A nanobody against a DUF4367 domain-containing protein

Our target is a DUF4367 domain-containing protein from Paenibacillus. The site takes in a helix, the loop that follows it, and nearby strands and loops. Every structure and outcome here is a prediction from a structural model, unverified by measurement.

The target sequence: MLVSPGIKEYSSLQELVAGIGFEVTDIGGIPFEVEDTSYFSIGVETAQIRYSGANNSLTFRISPGTNDNSGNYEEYGDANIIQIGNEQATIKGNQGKYELAIWNSQGFSYSLSLKKGVSEEELLSMIKSVR

The starting nanobody, our binder: QVQLVESGGGLVQPRGSLRLSCAASGFTFSRWAMSWYRQAPGKEREMVSTILPGDGRTNYSDSVKGRFTISRDNAKNTVYLHMNSLKPEDTAVYYCNAGKGENGPWGQGTQVTVSS

Computed backbone of the complex, before any changes:
């Protein structure tokens, strides 16, 4: 097998939606210049979009339900809860730079993971871009 | 709790038409692909048609292309299958499903019988 079981790459957002069976949208407000965007499914339940630039990258995941889908169990020096309308996001990072956000909305679980931390304001802008 | 309720099946003569409906509740209907599957006696369940969320792109199995039309009404949480030019080979229990049919809930199904 040339591709690892459970991970499949798609040529476009529309093909990812067709493959995973639920609505997925690109994220906005990314605080670095995106040079490459790739679309994946993980198993039968998780959609993933990776945005890559010269010095940072962002992994965005969506899955049904409420379980943390980030795959990130790293300990961080900062862990906060921020308010997004009537919902909350958990954000984690170090020294005021955040690398992880996890939240639930409308029956879906979401996560953002960054290679290099960004400000709370930058992170919140990305979270709010997702309907 | 998720519920899917199919209706509209029945006995029809060859070349006849039927419209199937599937009423959905218990989930955010508009965000999910909706599909029709069918299972004839002694055969495995097979995909008939899918309609995607968002742009509503449709897909059909080769055996039904040009004869069946899938549509959805997000305001009514309902997906439809308009079946025309029916053949005895279309005889099956028809099921609707949310998603791609692998882990989604299934309804009870509705029987379509095309007499020979």
């Amino acid at each position: 097998m040339l591709v690892s079981p459970g991970i499949k790459e798609y040529s476009s957002l529309q093909e990812l939606v067709a493959g995973i069976g639920f609505e997925v949208t690109d994220i906005g407000g990314i605080p670095f210049e995106v040079e490459d965007t790739s679309y994946f499914s993980i198993g039968v339940e998780t959609a993933q979009i990776r945005y890559s630039g010269a010095n940072n990258s962002l992994t965005f995941r969506i899955s049904p339900g409420t379980n943390d889908n980030s795959g990130n169990y790293e300990e961080y020096g900062d862990a906060n809860i921020i308010q997004i309308g009537n919902e909350q996001a958990t954000i984690k990072g170090n020294q005021g730079k955040y690398e992880l956000a996890i939240w639930n909305s409308q029956g879906f679980s979401y996560s953002l993971s960054l290679k290099k931390g960004v400000s709370e304001e930058e992170l919140l802008s990305m979270i709010k871009s997702v309907r | 709790q998720v519920q899917l309720v199919e209706s509209g099946g029945g006995l029809v003569q060859p070349r006849g038409s039927l419209r199937l409906s599937c009423a959905a509740s218990g989930f955010t209907f508009s965000r999910w692909a909706m599909s029709w599957y069918r299972q004839a006696p002694g055969k495995e369940r097979e995909m008939v048609s899918t309609i995607l969320p968002g742009d509503g792109r449709t897909n059909y199995s080769d055996s039904v292309k040009g004869r069946f039309t899938i549509s959805r009404d997000n305001a009514k949480n309902t997906v439809y299958l308009h079946m025309n030019s029916l053949k005895p080979e279309d005889t099956a229990v028809y099921y609707c499903n949310a998603g791609k049919g692998e882990n989604g809930p299934w309804g009870q199904g509705t029987q379509v019988t095309v007499s020979s």

Numbering runs sequentially along each chain, with no antibody scheme. At the outset, the binder's CDR1 lies along target loop residues G21 to E23, CDR2 meets the helix around A18, and CDR3 touches I20. Each round makes replacements in the baseline, meaning the best design so far.

We begin with W32I+L52F. Seemingly, this variant's predicted affinity is far lower than the baseline's. In the baseline, binder W32 rests against the target's F22, P64 and F108, and binder L52 against A18. The variant cannot be placed reliably on the target, so we have no new contacts to inspect, and either replacement could be responsible.

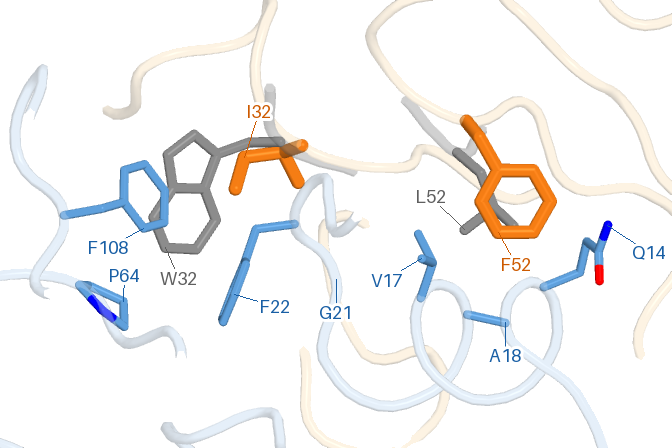
W32I+L52F near target A18, F22, P64 and F108, with old side chains gray, new ones orange and target residues blue. The close-ups each come from a single predicted structure, whose polar contacts are dashed; only those that persist from model to model count as bonds in the text.

Round two is R31A+W32V+A33P. Think of it as a large downgrade to predicted binding. Binder R31 forms a salt bridge with target E23 and a hydrogen bond to Y110, while binder A33 pairs backbone to backbone with G21. No dependable pose emerges. Alanine lacks the charge, valine the ring and proline the backbone NH, so all three are suspects.

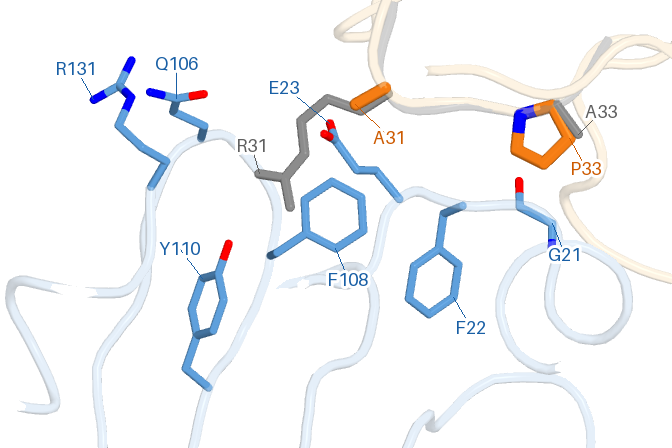
R31A+A33P overlaid on the baseline pose, near target G21, E23 and Y110.

Round three brings A33K+R57T+K100R. What this variant does to modelled binding is improve it. Binder K33 keeps the backbone pairing with target G21 and adds a hydrogen bond to the A18 backbone. Binder position 57 trades a salt bridge with E15 for a hydrogen bond to Q14, which binder D55 now also reaches. Binder R100 still lies against I20 and extends to V44. We cannot divide the credit, and all three replacements enter the baseline.

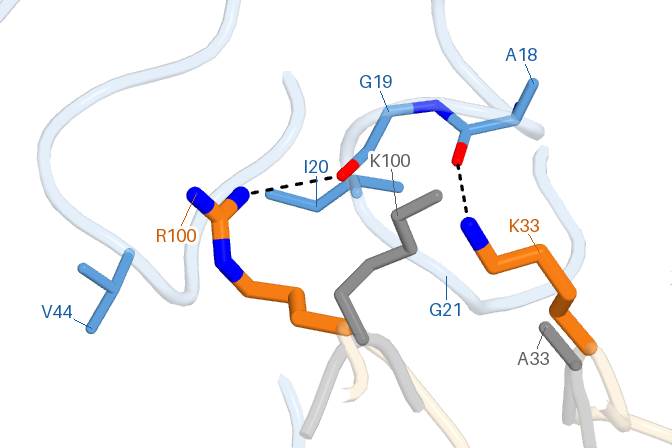
A33K+K100R with target A18, I20, G21 and V44.

In round four we have R31V+W32I. What happens to predicted binding is that it drops sharply. With no trustworthy pose, I can only infer that these branched aliphatic side chains are poor substitutes for a charge beside target E23, a ring against F22 and F108, or both.

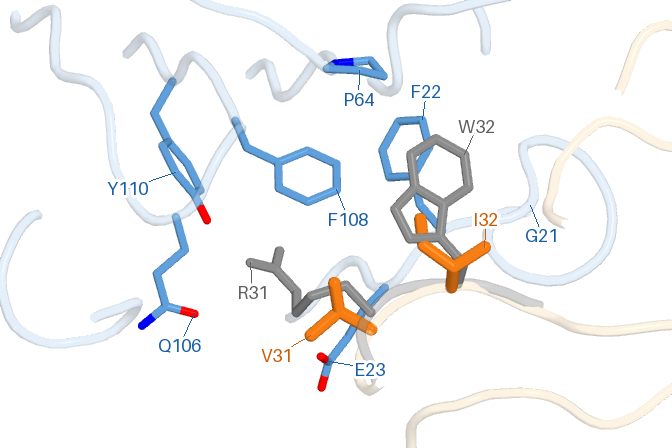
R31V+W32I overlaid on the baseline pose, near target F22, E23 and F108.

Round five is W32Y+N103Y. The predicted change in binding: an increase. Binder Y32 keeps target F22 and F108 but gives up P64. Binder N103 had no lasting contact, whereas Y103 leans on target L2, P5 and V44 and hydrogen-bonds to the V3 backbone. Meanwhile, binder R100 loses its packing against V44 and gains a bond to the G43 backbone. The extra surface covered by Y103 may explain the gain, though neither replacement is tested alone. Both carry forward.

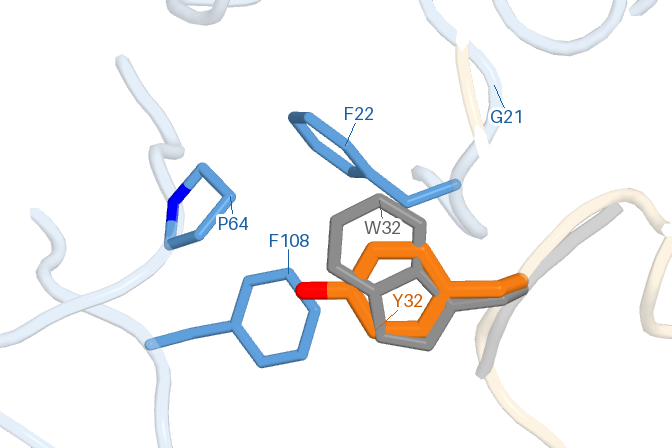
W32Y with target F22, P64 and F108.

Round six is R100N. My guess, going by the prediction, is that it strengthens binding. The arginine hydrogen-bonds to the target backbone at G19, G43 and V44; the asparagine does so at G19, I20 and V44, still resting against I20. Binder E102 now touches V44, and binder Y103 gains packing and a backbone hydrogen bond at I20. Perhaps the shorter side chain lets CDR3 settle closer. N100 joins the baseline.

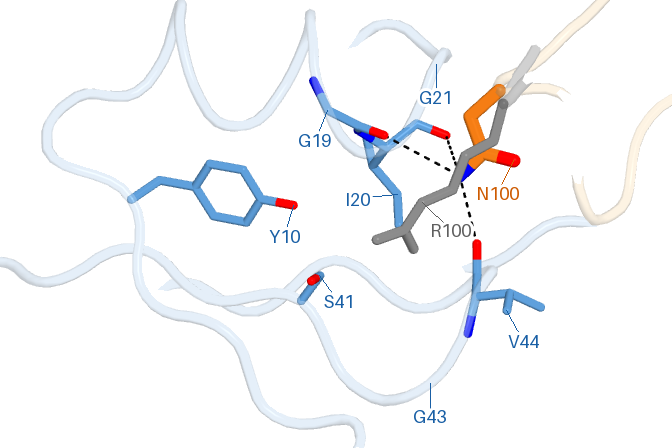
R100N with target G19, I20, G43 and V44.

Round seven gives us P53I+E102F. Its computed affinity appears far lower than the baseline's. Binder P53 contacts target V17, F22 and E23, and isoleucine loses V17. Binder F102 touches V44 just as the glutamate did, while binder R31 loses a hydrogen bond to the E23 backbone. Proline's compact ring may fit this corner better, but E102F could also contribute.

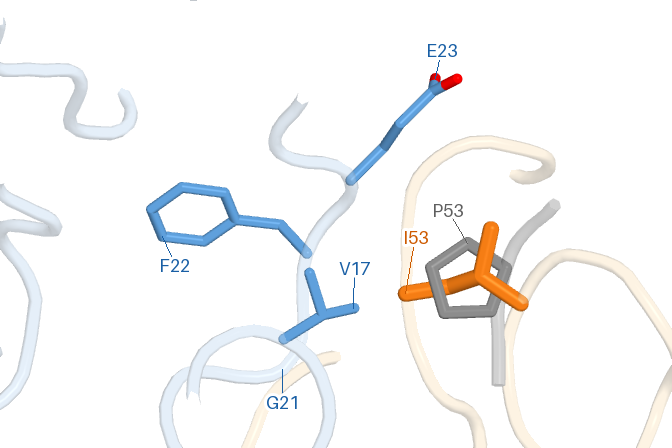
P53I with target V17, F22 and E23.

Round eight is T28V+R31I+P53Y. Think of this as a major step down in expected binding. Valine lacks the hydroxyl with which binder T28 can bond to the target's Q106 backbone, isoleucine cannot form the E23 salt bridge, and tyrosine puts bulk where P53 meets V17. These are only possible causes, since the variant finds no convincing placement.

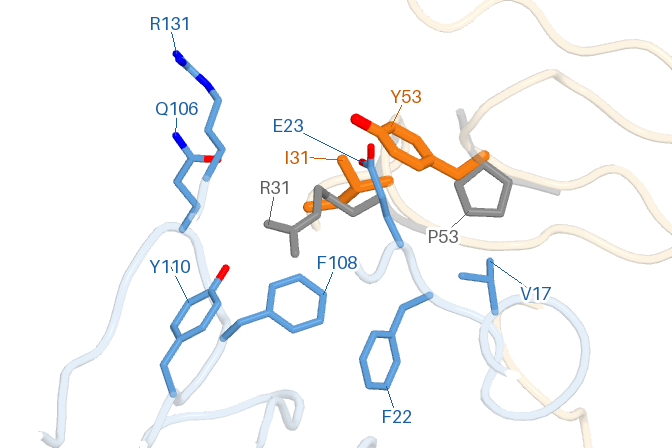
R31I+P53Y overlaid on the baseline pose, near target V17, E23 and F108.

Round nine changes CDR2 with L52A+P53E+D55S. What this does to predicted binding is reduce it greatly. In the baseline, these binder residues meet the target helix at A18, V17 and Q14 respectively. The variant's position is uncertain, but a glutamate near target E23 might be repelled, and alanine might leave A18 uncovered.

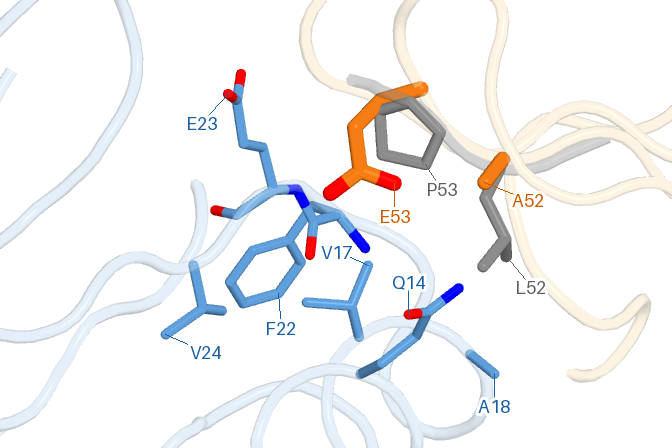
L52A+P53E overlaid on the baseline pose, near target V17, A18 and E23.

Round ten is D55T. What happens to modelled binding is that it stays about where it was. Binder D55 hydrogen-bonds to target Q14, whereas threonine only grazes it, which suggests that this bond is worth little. The baseline keeps D55.

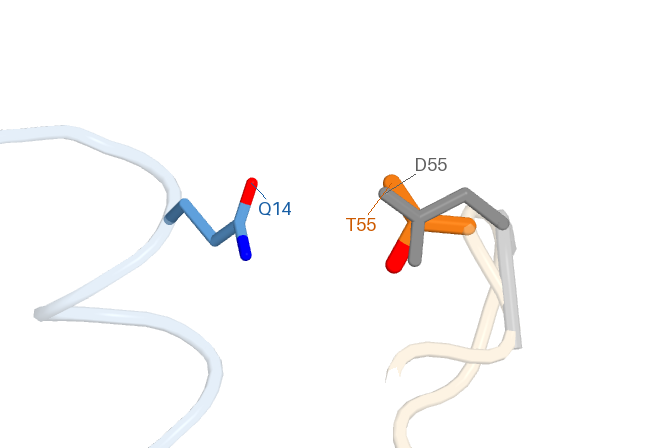
D55T beside target Q14.

Round eleven is R31N+P53N+Y103N. The computed change in binding: a large decrease. By now, baseline Y103 nestles among target I20, F22, V44, E45 and P64, bonding to the backbone of I20 and G21. Asparagine could hardly cover that surface. But the binder's partners for E23 and V17 change too, and there is no reliable pose to help us separate the effects.

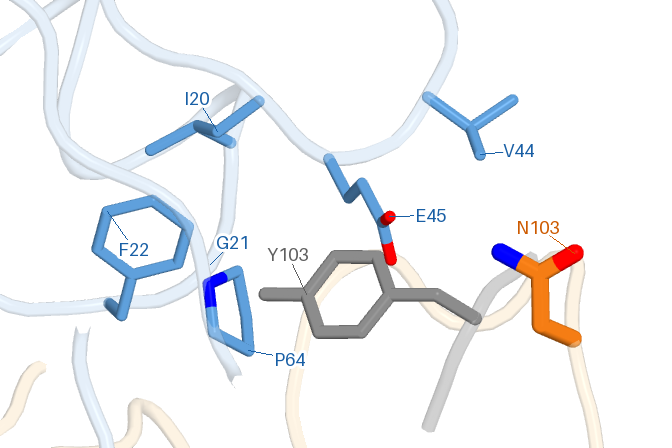
Y103N overlaid on the baseline pose, near target I20, F22, V44 and P64.

Round twelve brings S30K+P53N+T57L. My reading of the prediction is that it weakens binding. Binder S30 only brushes target E23, and K30 finds no steady partner. Binder N53 keeps E23 but loses V17 and F22, while L57 gives up the hydrogen bond to Q14. Lost nonpolar packing at 53 would fit round seven, though again that position is not isolated.

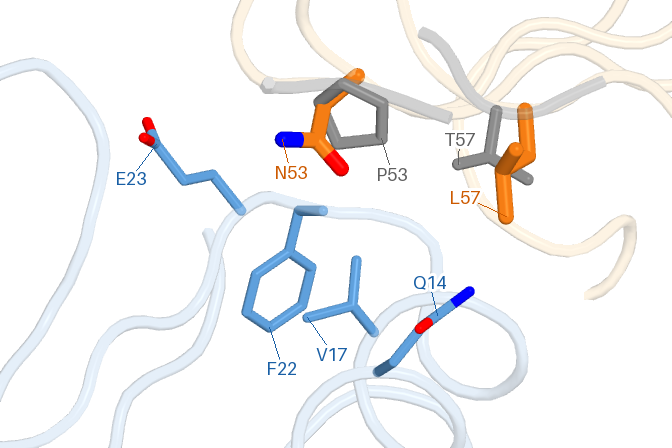
P53N+T57L with target Q14, V17, F22 and E23.

Round thirteen is K33A. Its predicted affinity seems far below the baseline's. Alanine preserves the contacts with target G21 but loses the hydrogen bond to the A18 backbone, and binder R31 loses a bond to the E23 backbone. Here a single replacement shows that the lysine side chain matters in this baseline. A plausible reason is that A18 lies near the helix's C-terminal end, where exposed carbonyls welcome a positively charged donor.

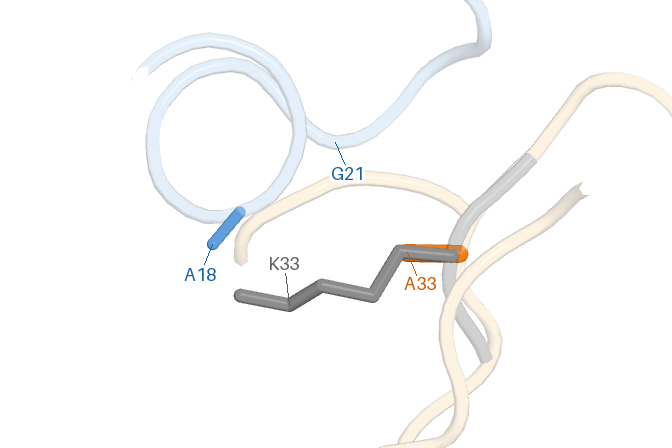
K33A with target A18 and G21.

Round fourteen is K33H+G99N. Consider it a severe downgrade to modelled binding. Histidine is shorter than lysine and usually neutral, so it may miss the target's A18 backbone. Binder G99 just skims target G21, where an added side chain might crowd the loop. No credible pose is available to check either idea.

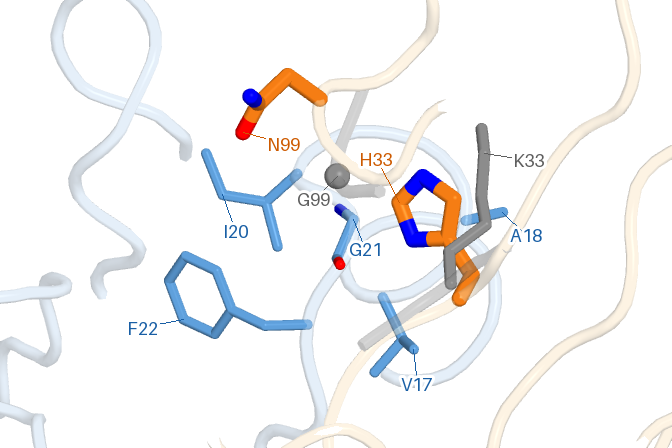
K33H+G99N overlaid on the baseline pose, near target A18, I20 and G21.

Round fifteen takes L52F alone. What it does to expected binding is cut it sharply. Phenylalanine still touches target A18, as leucine did, but binder P53 loses V17 and F22, and binder N100 no longer packs against I20. I infer that the larger ring props the surfaces apart. Notice how a residue can keep its own contact while others lose theirs.

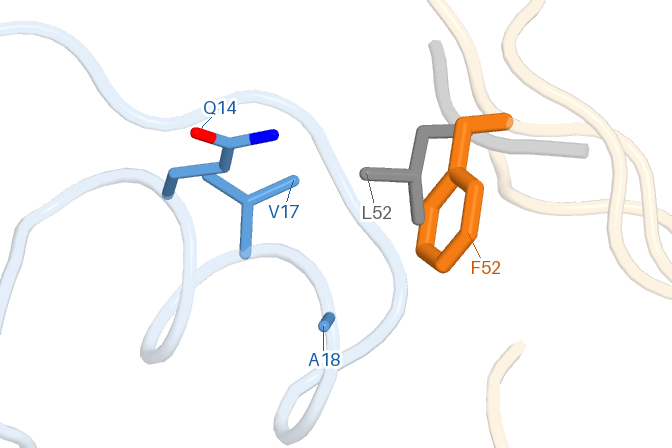
L52F with target Q14, V17 and A18.

Round sixteen is T57G+G99S+N100T. What happens to computed binding is that it falls steeply. Glycine removes the side chain that bonds to target Q14, serine adds bulk near G21, and threonine may not reproduce the bonds from binder N100 to the G19, I20 and V44 backbone. The variant has no well-defined placement, so the cause stays open.

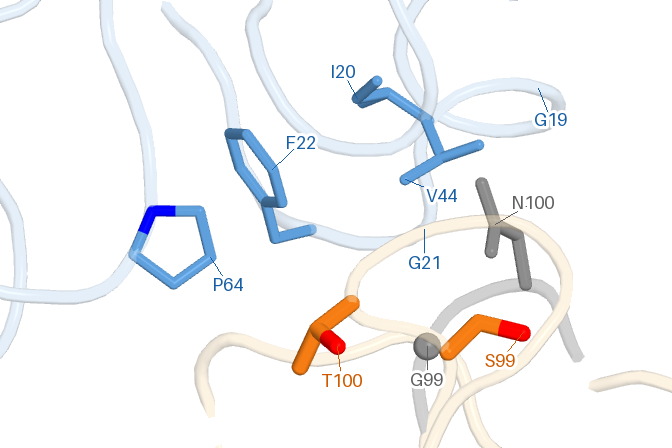
G99S+N100T overlaid on the baseline pose, near target G19, I20, G21 and V44.

Round seventeen is R31G+Y32V. The predicted change in binding: a large loss. The binder gives up both the arginine that engages target E23 and Y110 and the ring that lies against F22 and F108. As in rounds two and four, changing this pair leaves no dependable pose.

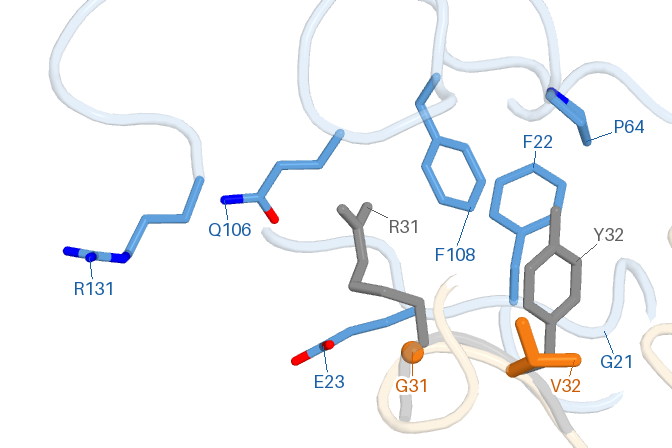
R31G+Y32V overlaid on the baseline pose, near target F22, E23 and F108.

The best design is therefore the baseline from round six, W32Y+A33K+R57T+K100N+N103Y relative to the start. It is predicted to bind far better than the starting nanobody, and its interface is modelled with confidence.

Its sequence: QVQLVESGGGLVQPRGSLRLSCAASGFTFSRYKMSWYRQAPGKEREMVSTILPGDGTTNYSDSVKGRFTISRDNAKNTVYLHMNSLKPEDTAVYYCNAGNGEYGPWGQGTQVTVSS

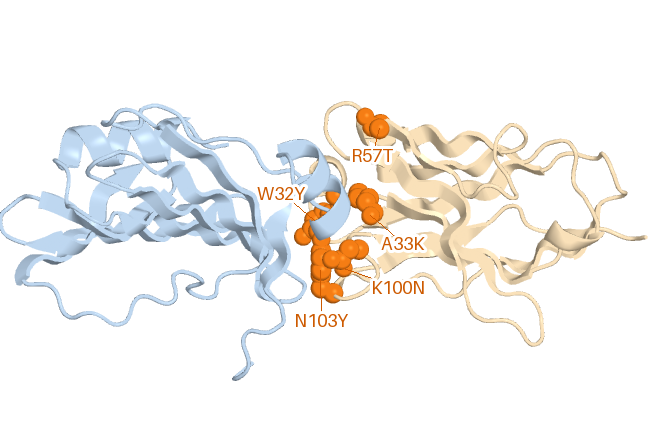
The final complex, with the target pale blue, the binder pale orange and side chains that differ from the start as orange spheres.

So what does this target want? The predictions favor a binder that hydrogen-bonds to the exposed backbone from A18 to E23 while covering the nonpolar surface alongside. In CDR1, that means arginine at 31 for target E23 and Y110, an aromatic at 32 for F22 and F108, and lysine at 33 for the end of the helix. In CDR2, they favor leucine at 52 and proline at 53 against target A18 and V17, with threonine at 57 reaching Q14 and either aspartate or threonine at 55. In CDR3, they favor asparagine at 100 for the target backbone, and tyrosine at 103 to cover I20, F22, V44 and P64.

The evidence is cleanest for binder K33, L52 and N100, each tested by a single replacement; the case for R31, Y32, P53, T57 and Y103 rests on contacts and combined changes. The predictions argue against trimming 33 to alanine, enlarging 52 to phenylalanine or returning 100 to arginine, and, less directly, against giving up the charge at 31, the proline at 53, the glycine at 99 or the rings at 32 and 103.